Designing a minibinder against a PLD phosphodiesterase domain

Our starting design is a helical minibinder of 82 residues, modelled against a PLD phosphodiesterase domain-containing protein from Eubacteriales.

Target sequence: MYNKRLNGYASIGYKAKGENVAAESVDIIFDKNSFLPVYINDIVNASREVLIVSPFVTKRRVTQMLQYLGAAVGKQVKVIVITRPAEDFEEKDKSALEITLDILKNEGINMLFKSNIHQKFAVIDQSIVWYGSINLLSFGSAEESIMRLESPNIANELMKSIDK

Starting binder: SREEREKLEKELLDQIRVFIMLGPDDEESLEKLIEAAKDFSDEETRELGYRAMRELYEDYGAPPDYEPIEEMVKIVKESRRQ

Predicted starting complex, target first:
């Protein structure tokens, strides 16, 4: 019954039911359960580029996304994943990580490695931005939020932050 | 002894980290997890699972997601019934 969509509209910071809300009234804030269909749809509709910055990758999430990322590769959309290199990991974690990295590489995804990244975001077609967990005080099951924005300016700023 | 318990805890933590990274379908790592968990209650295993997830978040920026930990505890619990 309670609808996260109301929180999305409230976060836009406009109470009145007016014209400016109607022009930009899309869901912006998603939880861990609601974001995935929208995120997949953005990837499926990508026409130029899908950039995913994830300091950590797991086999479960990669496998879940693989058919959609692979379809993008098959449509000649450039798919880039930026993650930490295996050298950043403790020895006990390296074998598990390498299994997952191999899955991504075999799908034709462009793997880039950058030490010490902590950011989590995706940029699709240099304009759609997915930015994860702004509130770092929750541990996954409650109040986790993922923000979706359509902003070439924000997309550009995030892409520049990775190059530093 | 306390040293032996800490060693067992470290081994279980290591196997939980692998479970988080690879999931339940990797038979070899799952068998190692189940063996490492033999000396721990379901509650202790859950607590170490939450700790392992927090460690991965702090170490590598992995998003916290405790659903895999609850899945892990269920698998370990069911393995004891066999």
């Amino acid at each position: 019954m309670y609808n996260k969509r109301l929180n999305g509209y409230a976060s836009i910071g406009y109470k009145a039911k007016g014209e400016n809300v109607a022009a930009e009234s899309v869901d912006i804030i998603f939880d861990k359960n609601s974001f995935l269909p929208v995120y997949i749809n953005d990837i499926v509709n990508a026409s130029r580029e899908v950039l995913i910055v994830s300091p950590f990758v797991t086999k479960r999430r990669v496998t879940q996304m693989l058919q959609y990322l692979g379809a993008a590769v098959g449509k000649q959309v450039k798919v880039i994943v930026i993650t930490r290199p295996a050298e950043d990991f403790e020895e006990k974690d390296k074998s598990a990580l390498e299994i997952t990295l191999d899955i991504l590489k075999n799908e034709g995804i462009n793997m880039l490695f950058k030490s010490n990244i902590h950011q989590k975001f995706a940029v699709i077609d240099q304009s759609i931005v997915w930015y994860g967990s702004i509130n770092l005080l929750s541990f996954g099951s409650a109040e986790e939020s993922i923000m979706r924005l359509e902003s070439p300016n924000i997309a550009n700023e995030l892409m520049k932050s990775i190059d530093k | 002894s306390r040293e032996e318990r800490e060693k067992l805890e470290k081994e279980l933590l290591d196997q939980i980290r692998v479970f988080i990274m690879l999931g339940p379908d990797d038979e070899e790592s799952l068998e190692k997890l189940i063996e490492a968990a033999k000396d721990f209650s379901d509650e202790e295993t859950r607590e170490l699972g939450y700790r392992a997830m927090r460690e991965l978040y702090e170490d590598y920026g992995a998003p916290p997601d405790y659903e895999p930990i609850e899945e892990m505890v269920k698998i370990v619990k069911e393995s004891r019934r066999q």

The binder's first helix brings Asp14, Arg17, Met21 and Leu22 against the target's helical stretch from Lys92 to Ile99, with Met21 and Leu22 also reaching the target's Lys59. Leu56 and Tyr60 in the third helix, and Ala62 in the following loop, gather around the target's Phe56. Binder residues Asp65 and Glu71 form salt bridges with the target's Lys32 and Arg60, respectively.

Nobody has measured binding here; every structure and outcome is a computed prediction. Each mutant carries one swap in the binder and is compared with the template, the best design so far.

Problem. Can you tell whether Asp25→Glu, in the loop after the first helix, damages the interface?

Solution. Yes, predicted binding suffers badly. Asp25 has no consistent contact with the target, yet the glutamate mutant cannot be placed with confidence. The charge is the same, and the contacts offer no explanation. Perhaps the shorter side chain helps shape the binder's own loop. We keep Asp25.

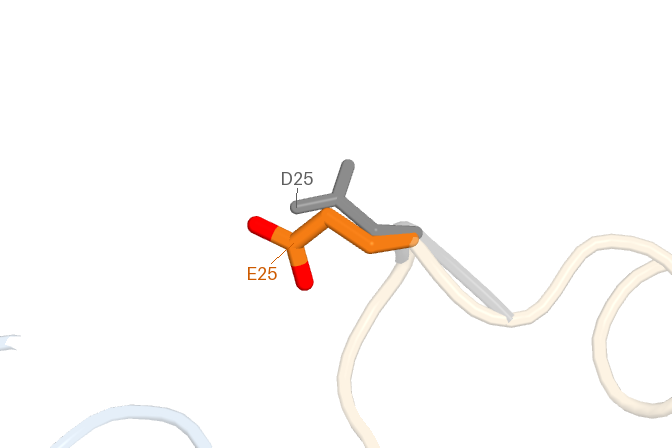
Asp25→Glu overlaid on the template's pose, with the old side chain gray, the new one orange and no target residue (blue in these close-ups) near enough to draw. Only one of the repeated predictions is pictured each time, with dashes for its possible hydrogen bonds; some don't hold up in repeat predictions, and the text doesn't count them.

Problem. What does Leu22→Lys, in the first helix, do to binding?

Solution. It weakens predicted binding. Leu22 nestles against the target's Ala96, Ile99 and Lys59, whereas the lysine mutant finds no reliable position on the target. A positive charge probably sits poorly on a largely nonpolar patch that already has a lysine beside it. Leu22 stays.

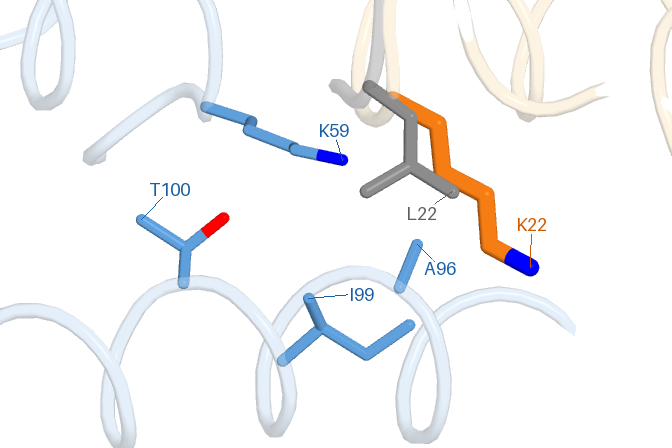
Leu22→Lys beside the target's Lys59, Ala96, Ile99 and Thr100.

Problem. Is Tyr60→Lys, in the third helix, tolerated without loss of affinity?

Solution. No, the predicted loss is large. The tyrosine lies against the target's Phe56, Phe89 and Asp93, and hydrogen bonds to Asp93 and the backbone of Glu90. With lysine, the binding arrangement becomes uncertain. A flexible, charged chain could in principle pair with the nearby acids, but it apparently cannot replace a flat ring with a polar tip. We keep Tyr60.

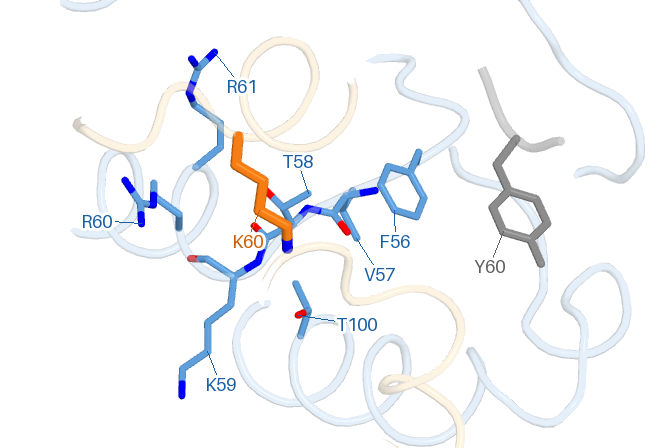
Tyr60→Lys overlaid on the template's pose, with target residues including Phe56, Thr58, Lys59 and Arg60.

Problem. Will Pro64→Gln, in the loop after the third helix, let the binder engage the target more strongly?

Solution. No, it is expected to engage far less strongly. Pro64 only grazes the target's Gly140 and Glu144, but the glutamine mutant has no dependable docked structure. Such light contact hardly explains so large a loss, and the cause may lie in how the loop behaves with this polar side chain. The template is unchanged.

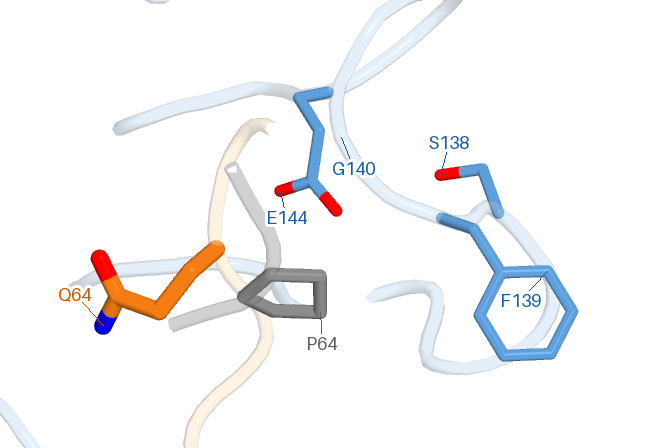
Pro64→Gln overlaid on the template's pose, near the target's Ser138, Phe139, Gly140 and Glu144.

Problem. Does Pro64→Leu, at the same position, harm the interface?

Solution. No, it likely benefits binding. Where proline brushes the target's Gly140 and Glu144, leucine brushes only Glu144, so added contact does not account for the gain. Unlike proline, leucine has a backbone NH and more freedom to turn, but so does glutamine. The position therefore seems to prefer a nonpolar side chain, with backbone freedom at most part of the story. Leu64 enters the template.

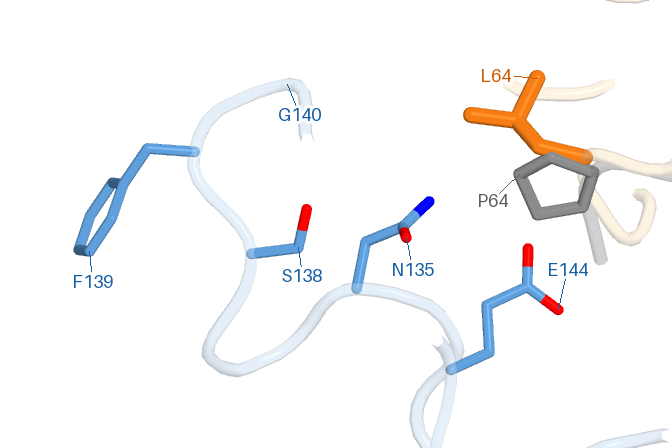
Pro64→Leu near the target's Asn135, Ser138, Phe139, Gly140 and Glu144.

Problem. What effect does Pro68→Leu, in the fourth helix, have on binding?

Solution. It strengthens predicted binding. Both side chains make only glancing contact with the target's Arg60, but elsewhere the binder's Pro63 now settles against the target's Ser138. Leucine suits a helix well and may let the preceding loop adjust, so the benefit could be indirect. Leu68 joins Leu64 in the template.

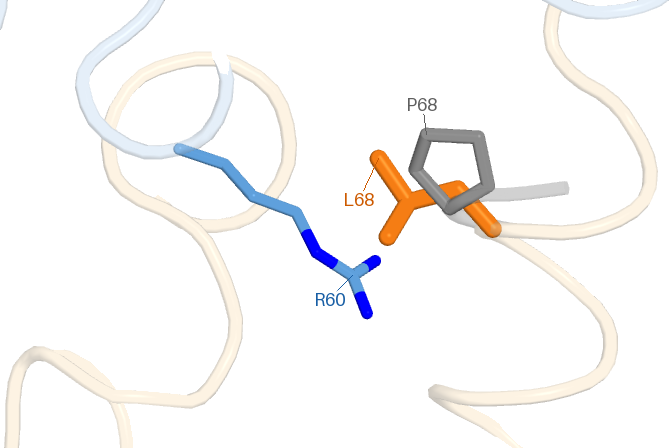
Pro68→Leu beside the target's Arg60.

Problem. Can the binder take Tyr60→Val, in the third helix, without losing affinity?

Solution. No, predicted affinity falls sharply. Valine still touches the target's Phe56 and Phe89, meets Arg84 and Asp88, and makes a backbone hydrogen bond to Arg84. The binder's Asp14, Met21 and Pro63 also gain contacts. However, the hydrogen bonds to the target's Asp93 and Glu90 backbone are gone. Together with the lysine mutant, this suggests that the site wants tyrosine's ring and hydroxyl together, and that scattered new contacts are no substitute. Tyr60 stays.

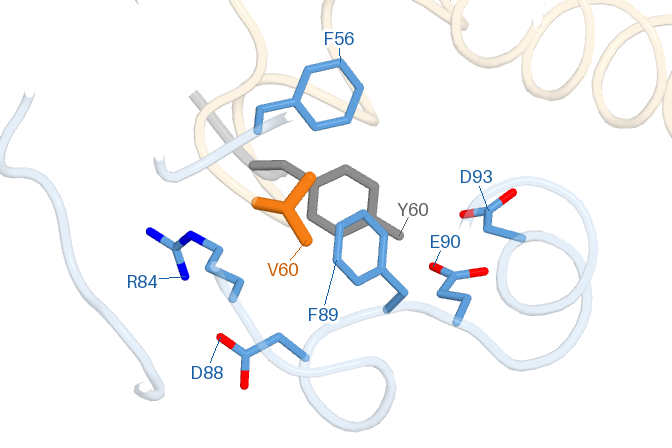
Tyr60→Val among the target's Phe56, Arg84, Asp88, Phe89, Glu90 and Asp93.

Problem. Will Gly61→Tyr, just past the third helix, give the binder a firmer hold?

Solution. No, the predicted hold is much weaker. Gly61 skims the target's Lys120 and Asn135, and with tyrosine no trustworthy complex emerges. There may be no room for a ring here. Glycine also allows backbone angles that other residues find costly, which often matters where a helix ends. We keep Gly61.

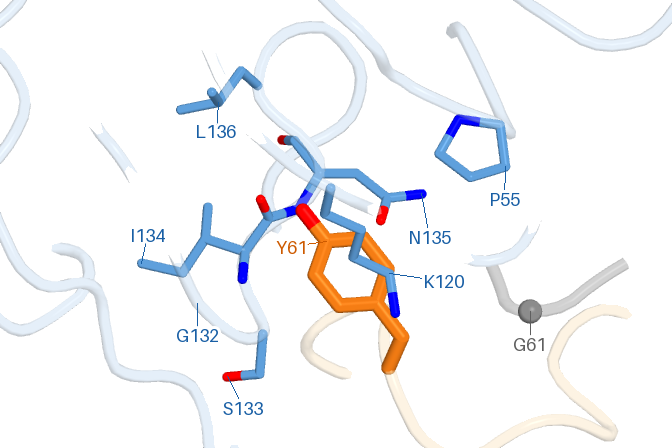
Gly61→Tyr overlaid on the template's pose, with target residues including Pro55, Lys120, Ser133 and Asn135.

Problem. Would you say that Asp59→Tyr, in the third helix, damages the interface?

Solution. Yes, binding is predicted to suffer greatly. Asp59 sits near the target's Glu90, a pairing of like charges that the swap removes. Tyrosine makes only faint contact with the target's Arg84, while the binder's Gly61 gains a backbone hydrogen bond to the target's Asn135. None of this explains the loss, but it shows that removing an apparent repulsion need not help. Asp59 remains.

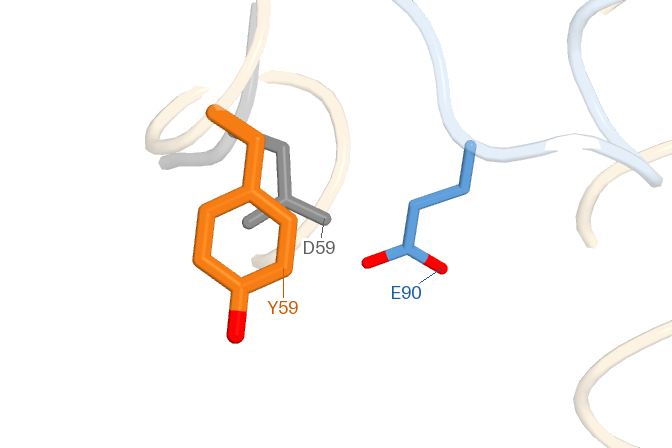
Asp59→Tyr beside the target's Glu90.

Problem. How does Leu68→His, in the fourth helix, change binding?

Solution. It weakens binding in the model. Leucine scarcely reaches the target's Arg60, whereas histidine rests against it and forms a hydrogen bond. Meanwhile the binder's Asp65 loses its packing with the target's Gly140. As with the earlier swap here, the seating of the neighboring loop may matter more than direct contact with the arginine. We keep Leu68.

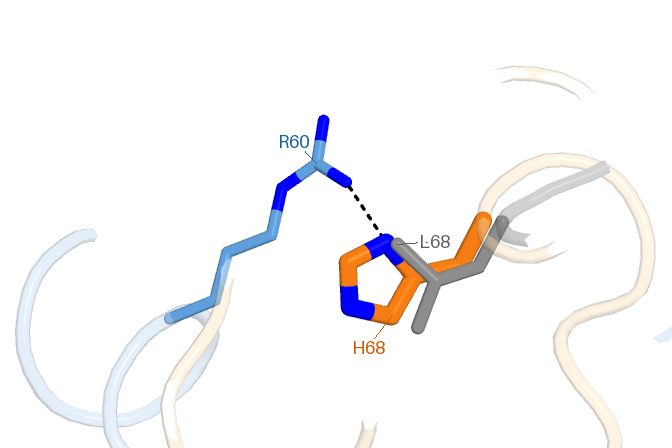
Leu68→His beside the target's Arg60.

Problem. Is Ala62→Phe, in the loop after the third helix, accepted with no cost in affinity?

Solution. No, predicted affinity drops. Alanine touches the target's Phe56, and phenylalanine reaches both Phe56 and Thr58. The binder's Pro63 shifts from the target's Ser138 onto Phe56, while its Met21 and Tyr60 both lose contact with that ring. The larger side chain seems to win its place by displacing its neighbors. Ala62 stays.

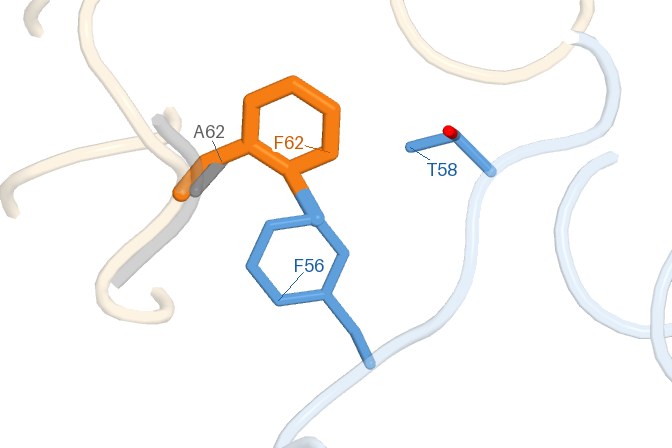
Ala62→Phe against the target's Phe56 and Thr58.

Problem. Will Asp26→Trp, in the loop after the first helix, make the binder grip more tightly?

Solution. No, the expected grip is weaker. Asp26 forms a salt bridge with the target's Lys59. Tryptophan gives this up and lies against Lys59 and Ile99 instead. The charge pair appears to be worth more than the added nonpolar contact, so we keep Asp26.

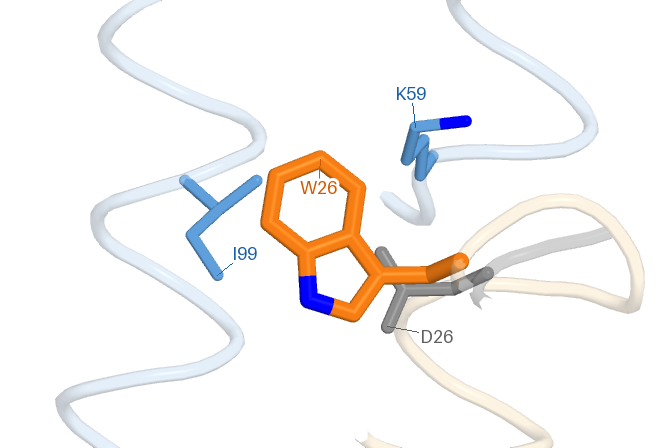
Asp26→Trp beside the target's Lys59 and Ile99.

Problem. Does Ala62→Leu, in the loop after the third helix, hurt the interface?

Solution. Yes, binding likely suffers. Leucine touches the target's Phe56 just as alanine does, so the contacts alone do not explain the result. Since both larger side chains fare worse, a reasonable inference is that this spot has room only for a small one. The template keeps Ala62.

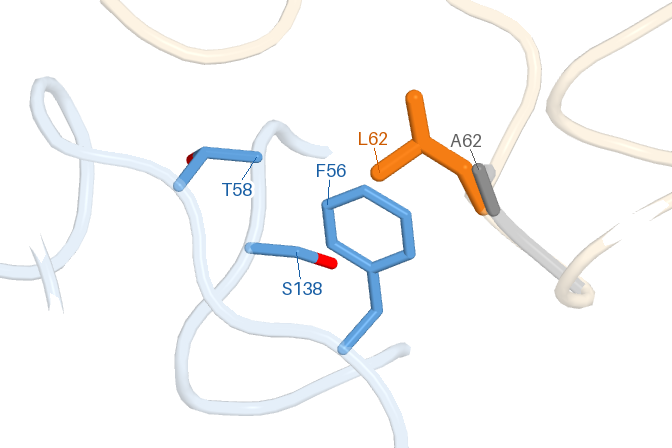
Ala62→Leu near the target's Phe56, Thr58 and Ser138.

Problem. What does Val18→Ala, in the first helix, do to binding?

Solution. It strengthens predicted binding. Valine lightly touches the target's Lys92 and Ala96, and alanine makes no lasting contact at all, so no new interaction explains the gain. Alanine favors a helix more than the branched valine does, and its smaller size may let the neighboring Arg17, Met21 and Leu22 settle more comfortably. Ala18 goes into the template alongside Leu64 and Leu68.

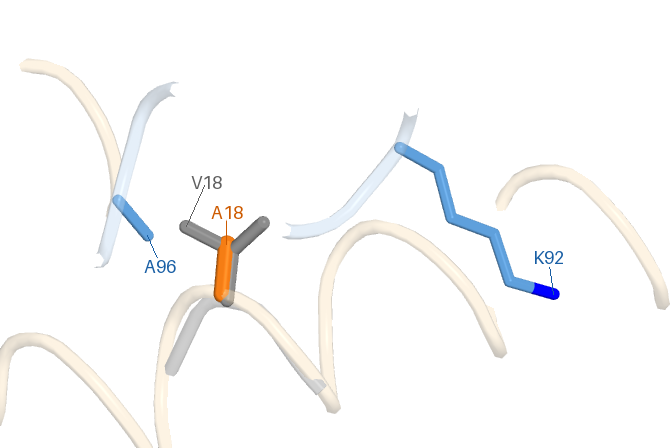
Val18→Ala facing the target's Lys92 and Ala96.

Problem. Is Leu22→Phe, in the first helix, tolerated with affinity intact?

Solution. No, a great deal of predicted affinity is lost. Phenylalanine keeps leucine's contacts with the target's Ala96 and Ile99 but loses Lys59. Farther away, hydrogen bonds disappear between the binder's Tyr60, Leu64 and Asp65 and the target's Arg84, Ala142 and Ser141, respectively. The rigid ring may shift the whole binder. Taken with the lysine mutant, this suggests that the patch needs leucine's shape as well as its nonpolar character. Leu22 stays.

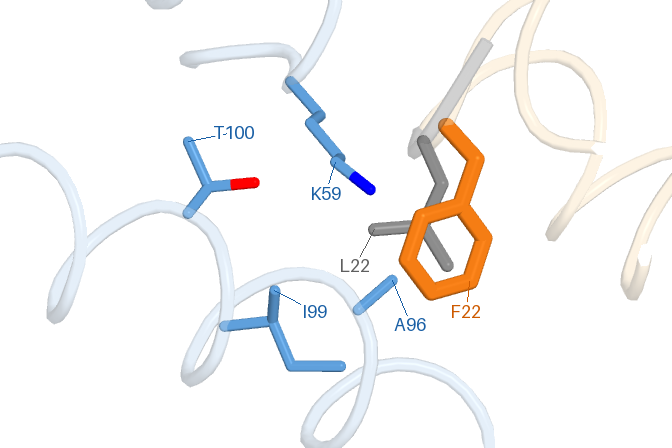
Leu22→Phe beside the target's Lys59, Ala96, Ile99 and Thr100.

Problem. Will Leu56→Phe, in the third helix, let the binder engage the target more strongly?

Solution. No, less strongly, according to the model. In the current template Leu56 only brushes the target's Asp93, while phenylalanine presses against both Asp93 and Phe56. The binder's Pro63 gains contact with the target's Gly140, and its Glu67 pairs with the target's Lys32. But the binder's Leu64 loses its backbone hydrogen bond to Ala142, and Asp65 lets go of Gly140 and Ser141. Extra bulk near the target's Phe56 seems to unseat the loop, so we keep Leu56.

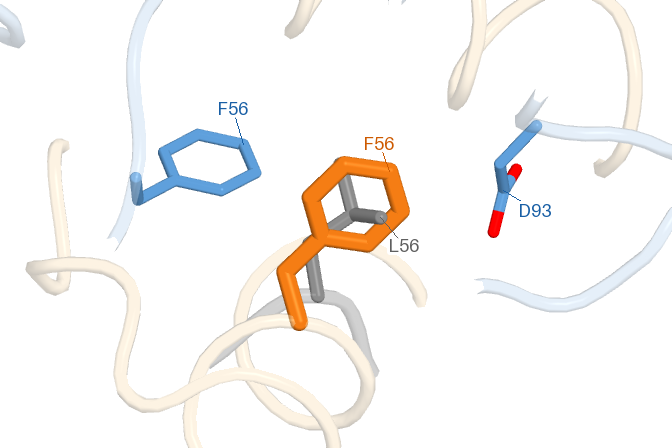
Leu56→Phe beside the target's Phe56 and Asp93.

Problem. Can you tell whether Pro63→Ala, in the loop after the third helix, damages the interface?

Solution. Yes, predicted binding suffers. Proline rests against the target's Ser138 and Phe139, whereas alanine merely grazes Lys120 and Glu144. The binder's Tyr60 and Leu64 also lose their backbone hydrogen bonds to the target's Arg84 and Ala142, and its Asp65 comes away from Gly140. This proline probably both supplies a packing surface and holds the loop in shape. Pro63 stays.

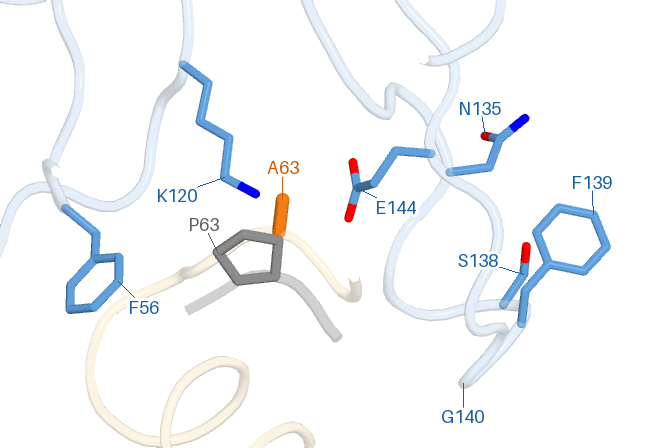
Pro63→Ala among target residues including Lys120, Ser138, Phe139 and Glu144.

The best design overall carries Val18→Ala, Pro64→Leu and Pro68→Leu. It is predicted to bind far better than the starting design, and its interface is modelled with confidence.

Final binder: SREEREKLEKELLDQIRAFIMLGPDDEESLEKLIEAAKDFSDEETRELGYRAMRELYEDYGAPLDYELIEEMVKIVKESRRQ

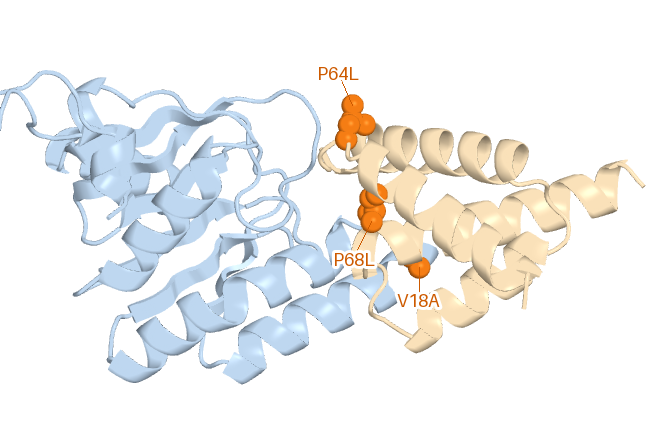
The whole final complex, with the target pale blue, the binder pale orange and the side chains that differ from the start as orange spheres.

What does this target want from a binder? The predictions favor a close fit around its Phe56, supplied by the binder's Met21, Tyr60 and a small Ala62. Position 60 is best served by tyrosine, whose ring also meets the target's Phe89 and which hydrogen bonds to Asp93 and the Glu90 backbone. The target's Lys59, Ala96 and Ile99 favor leucine at binder position 22, with alanine nearby at 18. Around this core, the binder's Asp14, Arg17, Asp26, Asp65 and Glu71 pair with the target's Lys92, Asp93, Lys59, Arg61 and Arg60, respectively, although only Asp26 among them was varied.

The predictions also favor a binder loop that lies along the target from Ser138 to Ala142. That calls for glycine at 61, proline at 63 and leucines at 64 and 68, with the Leu64 backbone and Asp65 making hydrogen bonds. They argue against extra bulk at 22, 26, 56, 61 and 62, against lysine at 22 or 60, against glutamine at 64 or histidine at 68, and against casual changes to Asp25 and Asp59, whose value the contacts do not reveal. Above all, they warn against gaining a local contact at the expense of the way the rest of the binder sits.